How does a binder grip a surface that sets positive charges, greasy side chains and exposed backbone close together? That is the problem posed by this site on a bacterial DNA-cytosine methyltransferase, and our binder is a nanobody of 122 residues. Every structure here is computed, so read each binding outcome as a prediction, not a measurement.

Target: MGFLFNDPYSKENRRKLRKNQTQAEQKIWSRLKGKNLGFKFFRQYSVGKYILDFYCPKKRLAVELDGGHHLEESHQEYDKMRSFYLQSKNIRVLRFWNNDVLKNPTLILERIVEELNNPS

Starting nanobody: QVQLVESGGGLVQAGGSLRLSCAASGSFSRIFSMGWYRQAPGKQRELVAVINSRGTLIYADSVEGRSTISSDNAKNTVYLQLSSLKPEDTAVYYCNADIRLDEDDDESYDYWGQGTQVTVSS

In silico complex, binder last:
């Protein structure tokens, strides 16, 4: 007989989430690279044991893209410890949903520029 | 070149107190954080307390309520007051600072002191 029709981990959903993450990352990076916003960004930048999606060392600003799936308590504890460490390093983090990046990248970029111009 | 010089360690009885200090000297443009880590024999180095350039104070759970970190920015010095000391606090305490050497640089780097031994006897 049937299951409750609520399966967030279906194979098709997982493929779509991975595809959207890659597209969102490419869209953001194309606008960050080469000091296009006035400051140098790195991709996949290591700080301690953690890796930041995009990071501007001069402004200590990280930009991170999220697919929106934190279903286990271990992910919440990891995120808590990560935030504690980044705060100890005076690193600010902007987080955006992948779908928001794809839907309106201009608004995302305006928000990043606003933070880059904020005194750190 | 940057040097971090620690002082204030030593032998103390359980329940006692110590005050550690660390001064940064040398040529650099900005300090983003200063603080203390510790390493007991056979364990990994762990954060104890940090003060960052925005004035945020960060304490490990193991010392919260028994420690106070403060700074004298004019002297580029950070202090850690530890009280109600336990044998578990026995470790080498290392000063750490995240420093940008030249304002034209993009990146900063971690610098470490030589370490100062704290031993808490029962």
């Amino acid at each position: 007989m049937g299951f409750l029709f609520n399966d967030p981990y279906s194979k098709e959903n997982r493929r779509k989430l991975r595809k959207n993450q890659t597209q969102a990352e490419q869209k953001i990076w194309s606008r960050l690279k080469g000091k296009n916003l006035g400051f140098k960004f790195f991709r996949q930048y290591s700080v301690g044991k953690y890796i930041l999606d995009f990071y501007c060392p001069k402004k200590r600003l990280a930009v991170e893209l999220d697919g929106g799936h934190h279903l286990e308590e271990s992910h919440q504890e990891y995120d808590k410890m990560r935030s504690f460490y980044l705060q100890s390093k005076n690193i600010r983090v902007l987080r955006f949903w992948n779908n928001d990046v794809l839907k309106n990248p201009t608004l995302i970029l305006e928000r990043i520029v606003e933070e880059l111009n904020n005194p750190s | 070149q940057v040097q971090l010089v620690e002082s204030g360690g030593g032998l103390v009885q359980a329940g006692g107190s110590l005050r550690l200090s660390c001064a940064a000297s040398g040529s650099f443009s900005r300090i983003f954080s200063m603080g203390w880590y510790r390493q007991a024999p056979g364990k990994q180095r762990e954060l104890v307390a940090v003060i960052n350039s925005r004035g945020t104070l960060i304490y490990a759970d193991s010392v919260e309520g028994r420690s106070t970190i403060s700074s004298d920015n004019a002297k580029n010095t950070v202090y850690l007051q530890l009280s109600s000391l336990k044998p578990e606090d026995t470790a080498v305490y290392y000063c750490n600072a995240d420093i940008r050497l030249d304002e034209d640089d993009d990146e900063s780097y971690d610098y470490w002191g030589q370490g100062t031994q704290v031993t808490v006897s029962s």

Numbering runs sequentially along each chain, without an antibody scheme. At the start, the binder's CDR2 meets the target's helical F84, Q87 and S88 and the adjoining N90, while CDR3 reaches its basic K58, R60 and K89. All swaps are in the binder.

## Round 1: positions 52 and 110

Can N to D at position 52, with D to I at position 110, be regarded as beneficial?

Result: No, the pair is predicted to be highly detrimental. Binder N52 hydrogen-bonds to the backbone of target Q87, and binder D110 forms a salt bridge with target K89. The variant cannot be placed reliably. Either swap could be responsible, since aspartate lacks the amide donor and isoleucine lacks the charge.

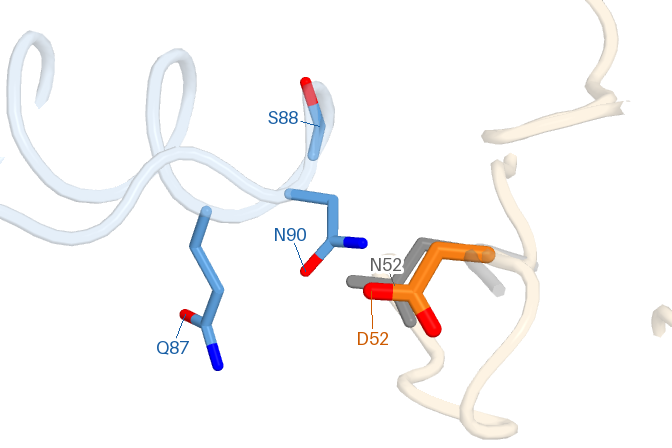
N to D at position 52, overlaid on the earlier pose, with the old side chain gray, the new orange, and target Q87, S88 and N90 blue. Only one of the repeated predictions is pictured each time, with dashes for its possible hydrogen bonds; the text follows the consensus of the predictions, so the two can differ.

## Round 2: two arginines

Rank R to W at position 54, plus R to Q at position 100, against the running best: which binds more strongly?

Result: The running best, by a wide predicted margin. Binder R54 hydrogen-bonds to target N90, and binder R100 to the backbone of target P57 and K58. With no trustworthy pose for the variant, contacts cannot tell us which swap hurts.

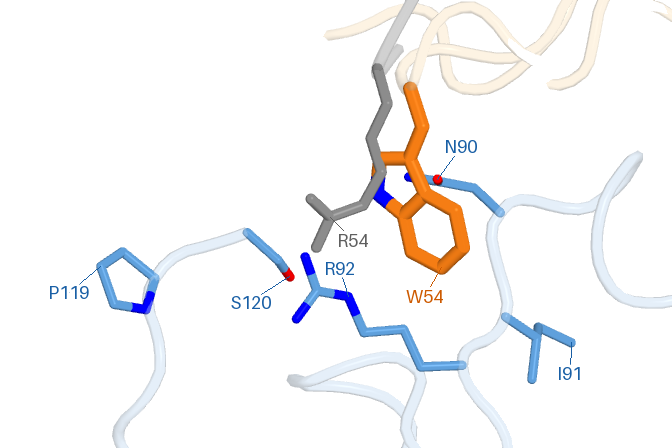
R to W at position 54, near target N90, R92 and S120.

## Round 3: an isomer in CDR2

What does I to L at position 58 do to binding?

Result: It enhances predicted binding and is carried forward. Both isomers rest against target F84, Q87 and S88. Leucine may fit the helix more comfortably, but the unchanged contacts do not explain the gain.

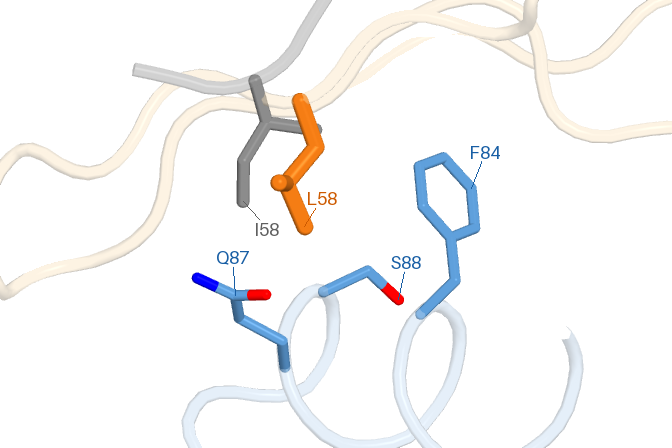
I to L at position 58, beside target F84, Q87 and S88.

## Round 4: two CDR3 aspartates

Imagine the running best with D to S at position 98 and D to L at position 106. How would its affinity compare?

Result: Predicted affinity is lower. Binder D98 has a salt bridge to target R60, which serine only grazes. Position 106 trades a backbone hydrogen bond with target K58 for packing against P57, and binder D105 loses its own bond to K58. The loop's new contacts apparently do not repay these losses.

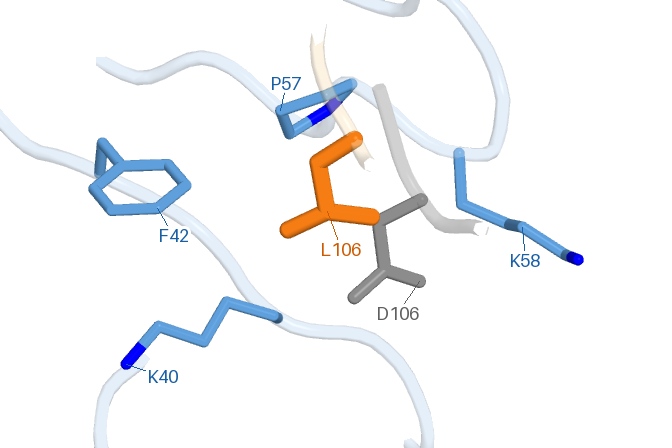
D to L at position 106, near target F42, P57 and K58.

## Round 5: all three loops

Is it beneficial to combine R to K at position 30, S to G at position 33, R to G at position 54 and D to F at position 98?

Result: Yes, predicted binding improves, and all four are kept. Positions 30 and 33 in CDR1 have little target contact before or after. Binder G54 gives up a hydrogen bond to target N90 but removes a positive charge beside target R92. Binder F98 gives up the bridge to target R60 while still lying against K89. Reduced repulsion and nonpolar packing may both help, but no swap is isolated.

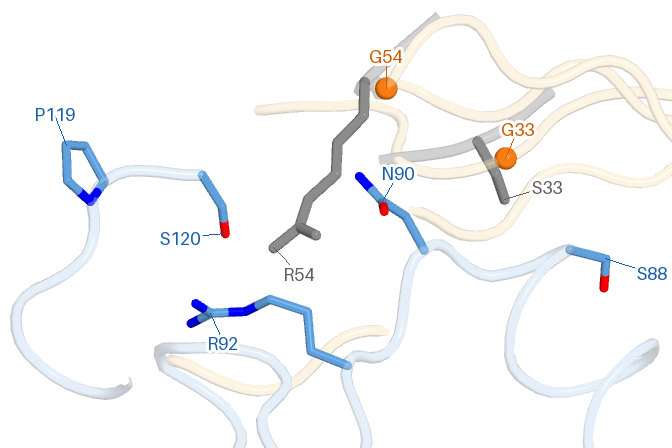
R to G at position 54 and S to G at position 33, near target S88, N90 and R92.

## Round 6: position 100

Which binds more strongly, the running best or a variant with R to Q at position 100?

Result: The variant is predicted to be stronger and takes over. Arginine bonds to the backbone of target P57 and K58 but sits near the positive R60. Glutamine makes no lasting contact, and binder F98 now reaches target V47. Relieving repulsion plausibly outweighs the lost bonds. This casts suspicion on the tryptophan in round 2, although the background differs.

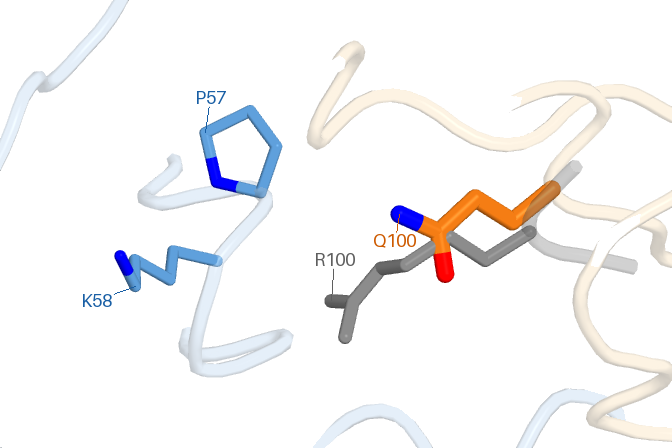
R to Q at position 100, near target P57 and K58.

## Round 7: two phenylalanines

How do F to Y at position 32 and F to D at position 98 affect binding?

Result: They impair predicted binding. Either ring at position 32 leans on target R60. Aspartate at 98 gains salt bridges to target R60 and K89 but abandons V47 and I91, while binder N96 loses its hydrogen bond to K89. Nonpolar packing may be worth more here than charge pairing, though tyrosine could share the blame.

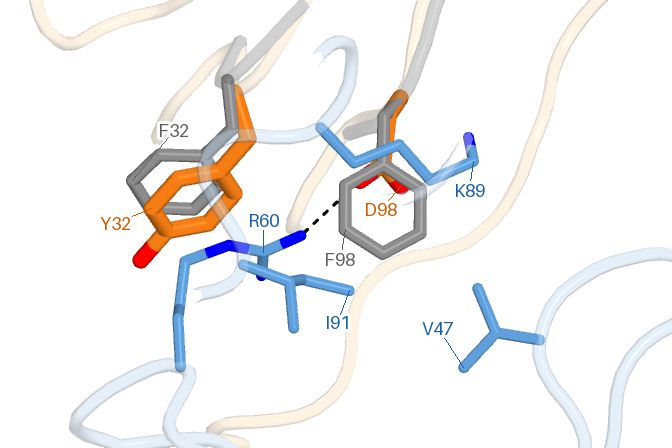
F to D at position 98 and F to Y at position 32, among target V47, R60, K89 and I91.

## Round 8: positions 59 and 98

Suppose we change only Y to D at position 59 and F to I at position 98. Where does affinity go?

Result: Far lower, by prediction, with no dependable pose. Binder Y59 in CDR2 only brushes target F84, but may support its own loop. Isoleucine may fail to span target V47, K89 and I91 as the ring does.

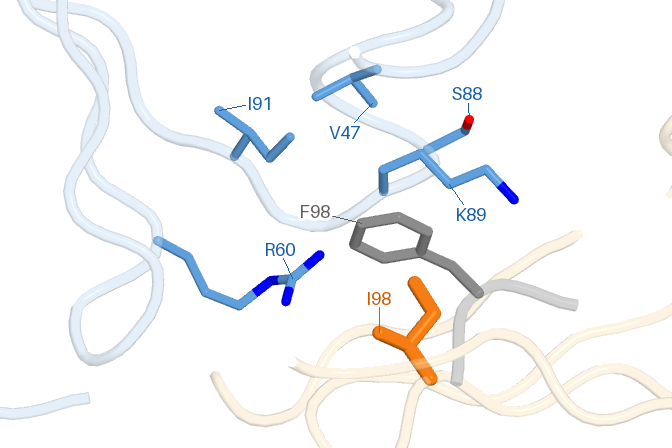
F to I at position 98, near target V47, K89 and I91.

## Round 9: larger rings

Does the binder benefit from L to Y at position 58 with N to W at position 96?

Result: No, the computed effect is detrimental. Tyrosine keeps target F84 but loses Q87 and S88. Tryptophan in CDR3 replaces a hydrogen bond to target K89 with packing against S88 and K89, while binder F98 loses target V47 and I91. The added bulk may unseat neighboring contacts.

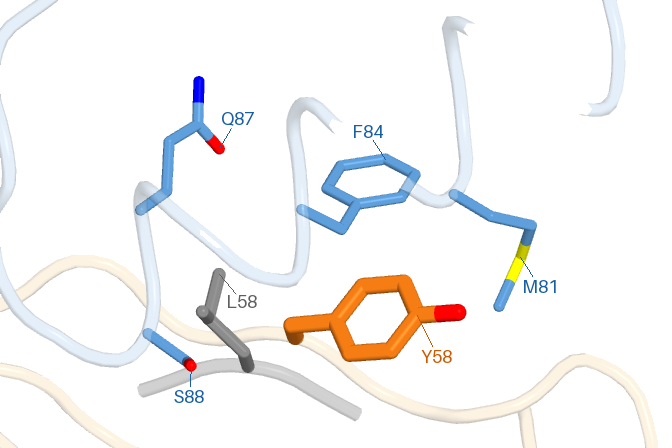
L to Y at position 58, beside target M81, F84, Q87 and S88.

## Round 10: a shorter side chain

How does L to V at position 58 rank against the running best?

Result: They look equivalent in predicted binding, and leucine stays. Valine touches the same target F84, Q87 and S88. Elsewhere, binder D61 gains a salt bridge to target K80 and framework L47 leaves target F84, changes that may cancel.

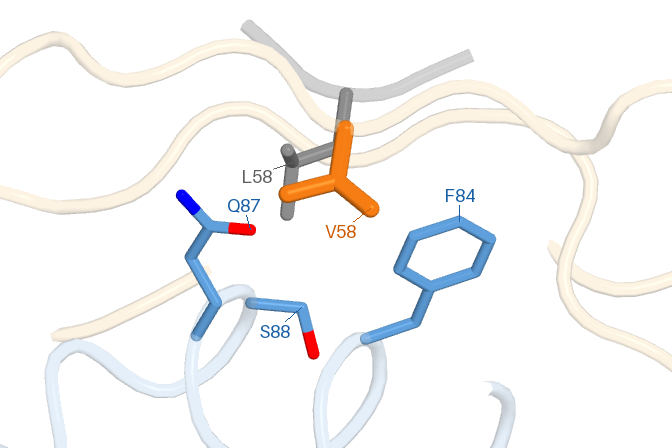
L to V at position 58, beside target F84, Q87 and S88.

## Round 11: CDR1 and CDR2

What follows from F to L at position 32, S to F at position 53, T to S at position 56 and L to I at position 58?

Result: Predicted binding is severely impaired, and no convincing pose emerges. Phenylalanine cannot reproduce the hydroxyl that binder S53 offers target N90, and position 32 loses its ring against target R60. These seem likelier causes than the milder swaps at 56 and 58 beside target Q87, though round 3 also favors leucine at 58.

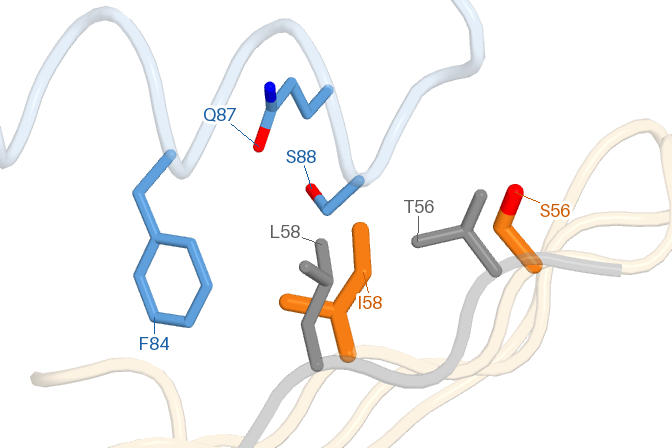
L to I at position 58 and T to S at position 56, beside target F84, Q87 and S88.

## Round 12: backbone and side chains

Picture F to P at position 32, N to G at position 52, N to I at position 96 and F to P at position 98. How would affinity compare?

Result: It is predicted to be much lower, and the pose is uncertain. Gone are two rings that cover target R60, V47, K89 and I91, and two amides that bond to target Q87 and K89. The prolines may also distort their loops.

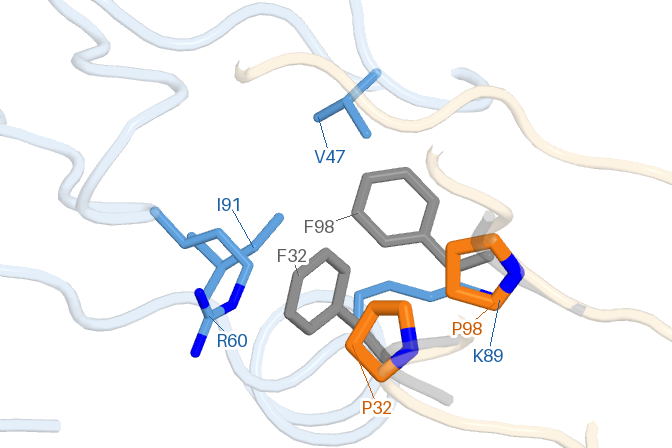
F to P at positions 98 and 32, overlaid on the earlier pose near target V47, R60, K89 and I91.

## Round 13: position 50

Can V to N at position 50 be counted as beneficial?

Result: No, it is predicted to be detrimental. This CDR2 valine rests on target S88, and asparagine keeps that contact while adding a hydrogen bond to its backbone. The contacts do not explain the decline, though stripping water from an amide may carry a cost.

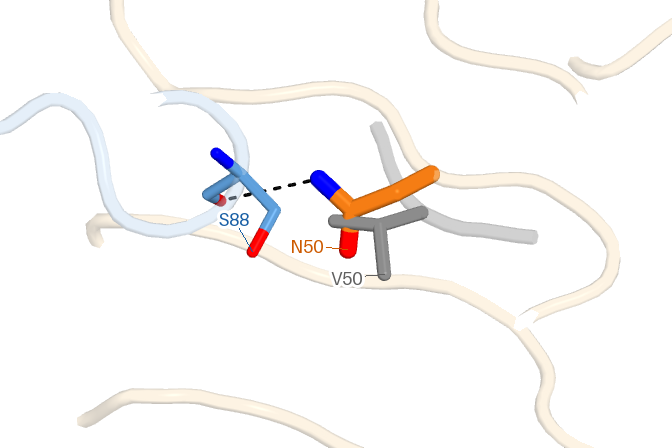
V to N at position 50, beside target S88.

## Round 14: a charge at the helix

Set L to R at position 58 against the running best: which holds more tightly?

Result: The running best is predicted to bind far more strongly. Arginine retains target F84 and Q87 but loses S88. A long, charged side chain probably suits this helix face poorly compared with a compact hydrocarbon.

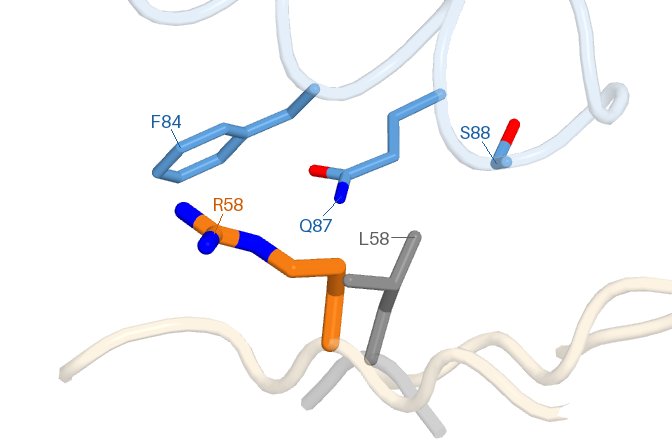
L to R at position 58, beside target F84, Q87 and S88.

## Round 15: positions 33 and 98

What do G to S at position 33 and F to L at position 98 do to binding?

Result: They sharply impair it in the prediction, leaving no reliable pose. Binder G33 just skims target S88. Serine might crowd that spot in this background, or leucine might cover target V47, K89 and I91 less well than a flat ring. We cannot separate the two.

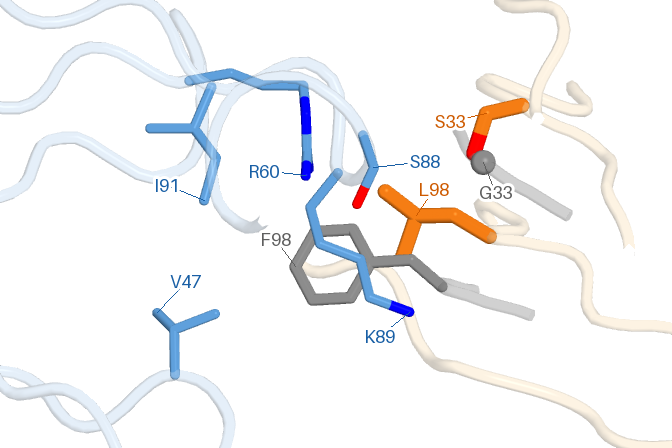
F to L at position 98 and G to S at position 33, near target V47, S88, K89 and I91.

## Round 16: an amide in CDR3

Imagine changing only F to N at position 98. What becomes of affinity?

Result: Modelled affinity falls. Asparagine still touches target K89, and both it and binder S108 gain hydrogen bonds to target R60, but packing with target V47 and I91 disappears. This single swap is our clearest suggestion that nonpolar coverage matters more here than extra hydrogen bonds.

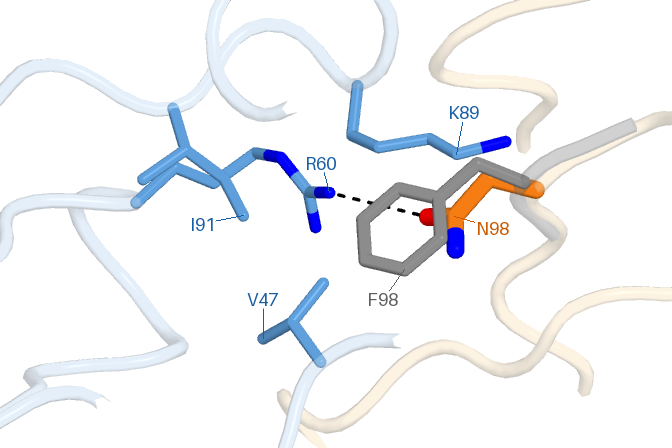
F to N at position 98, among target V47, R60, K89 and I91.

## Round 17: positions 50 and 108

Is V to N at position 50 beneficial when joined by S to A at position 108?

Result: Yes, predicted binding improves, and both are kept. Binder N50 again bonds to the backbone of target S88. In CDR3, S108 only grazes target Y45, and alanine has no persistent contact. Since N50 alone loses in round 13, alanine makes the difference in this pairing. The contacts do not show why, and alanine alone is untested.

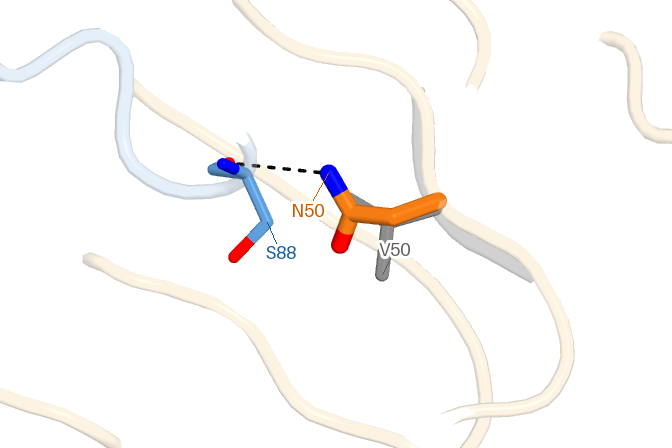
V to N at position 50, beside target S88.

## What does this target want?

The round 17 design is the overall best, predicted to bind far better than the start.

Final nanobody: QVQLVESGGGLVQAGGSLRLSCAASGSFSKIFGMGWYRQAPGKQRELVANINSGGTLLYADSVEGRSTISSDNAKNTVYLQLSSLKPEDTAVYYCNAFIQLDEDDDEAYDYWGQGTQVTVSS

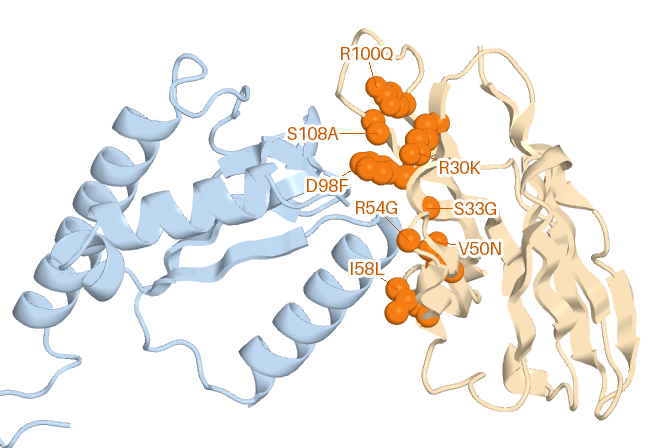
The final complex, with the target pale blue, the binder pale orange and side chains that differ from the start as orange spheres.

The predictions favor phenylalanine at binder position 98, spanning target V47, K89 and I91, and a compact aliphatic residue at 58, leucine or valine, against the target helix. They favor asparagine at 50 only alongside alanine at 108.

Around these, the best design retains contacts that are never tested singly. Binder F32 lies on target R60, and binder N52, S53 and N96 hydrogen-bond to target Q87, N90 and K89, respectively. Binder D106 and E107 lie around target P57, and binder D110 pairs with target K89.

The predictions discourage arginine near target R60, and perhaps near R92, along with bulk or positive charge at binder position 58. They also discourage trading the ring at 98 for a polar side chain, even one that gains bonds to this basic surface.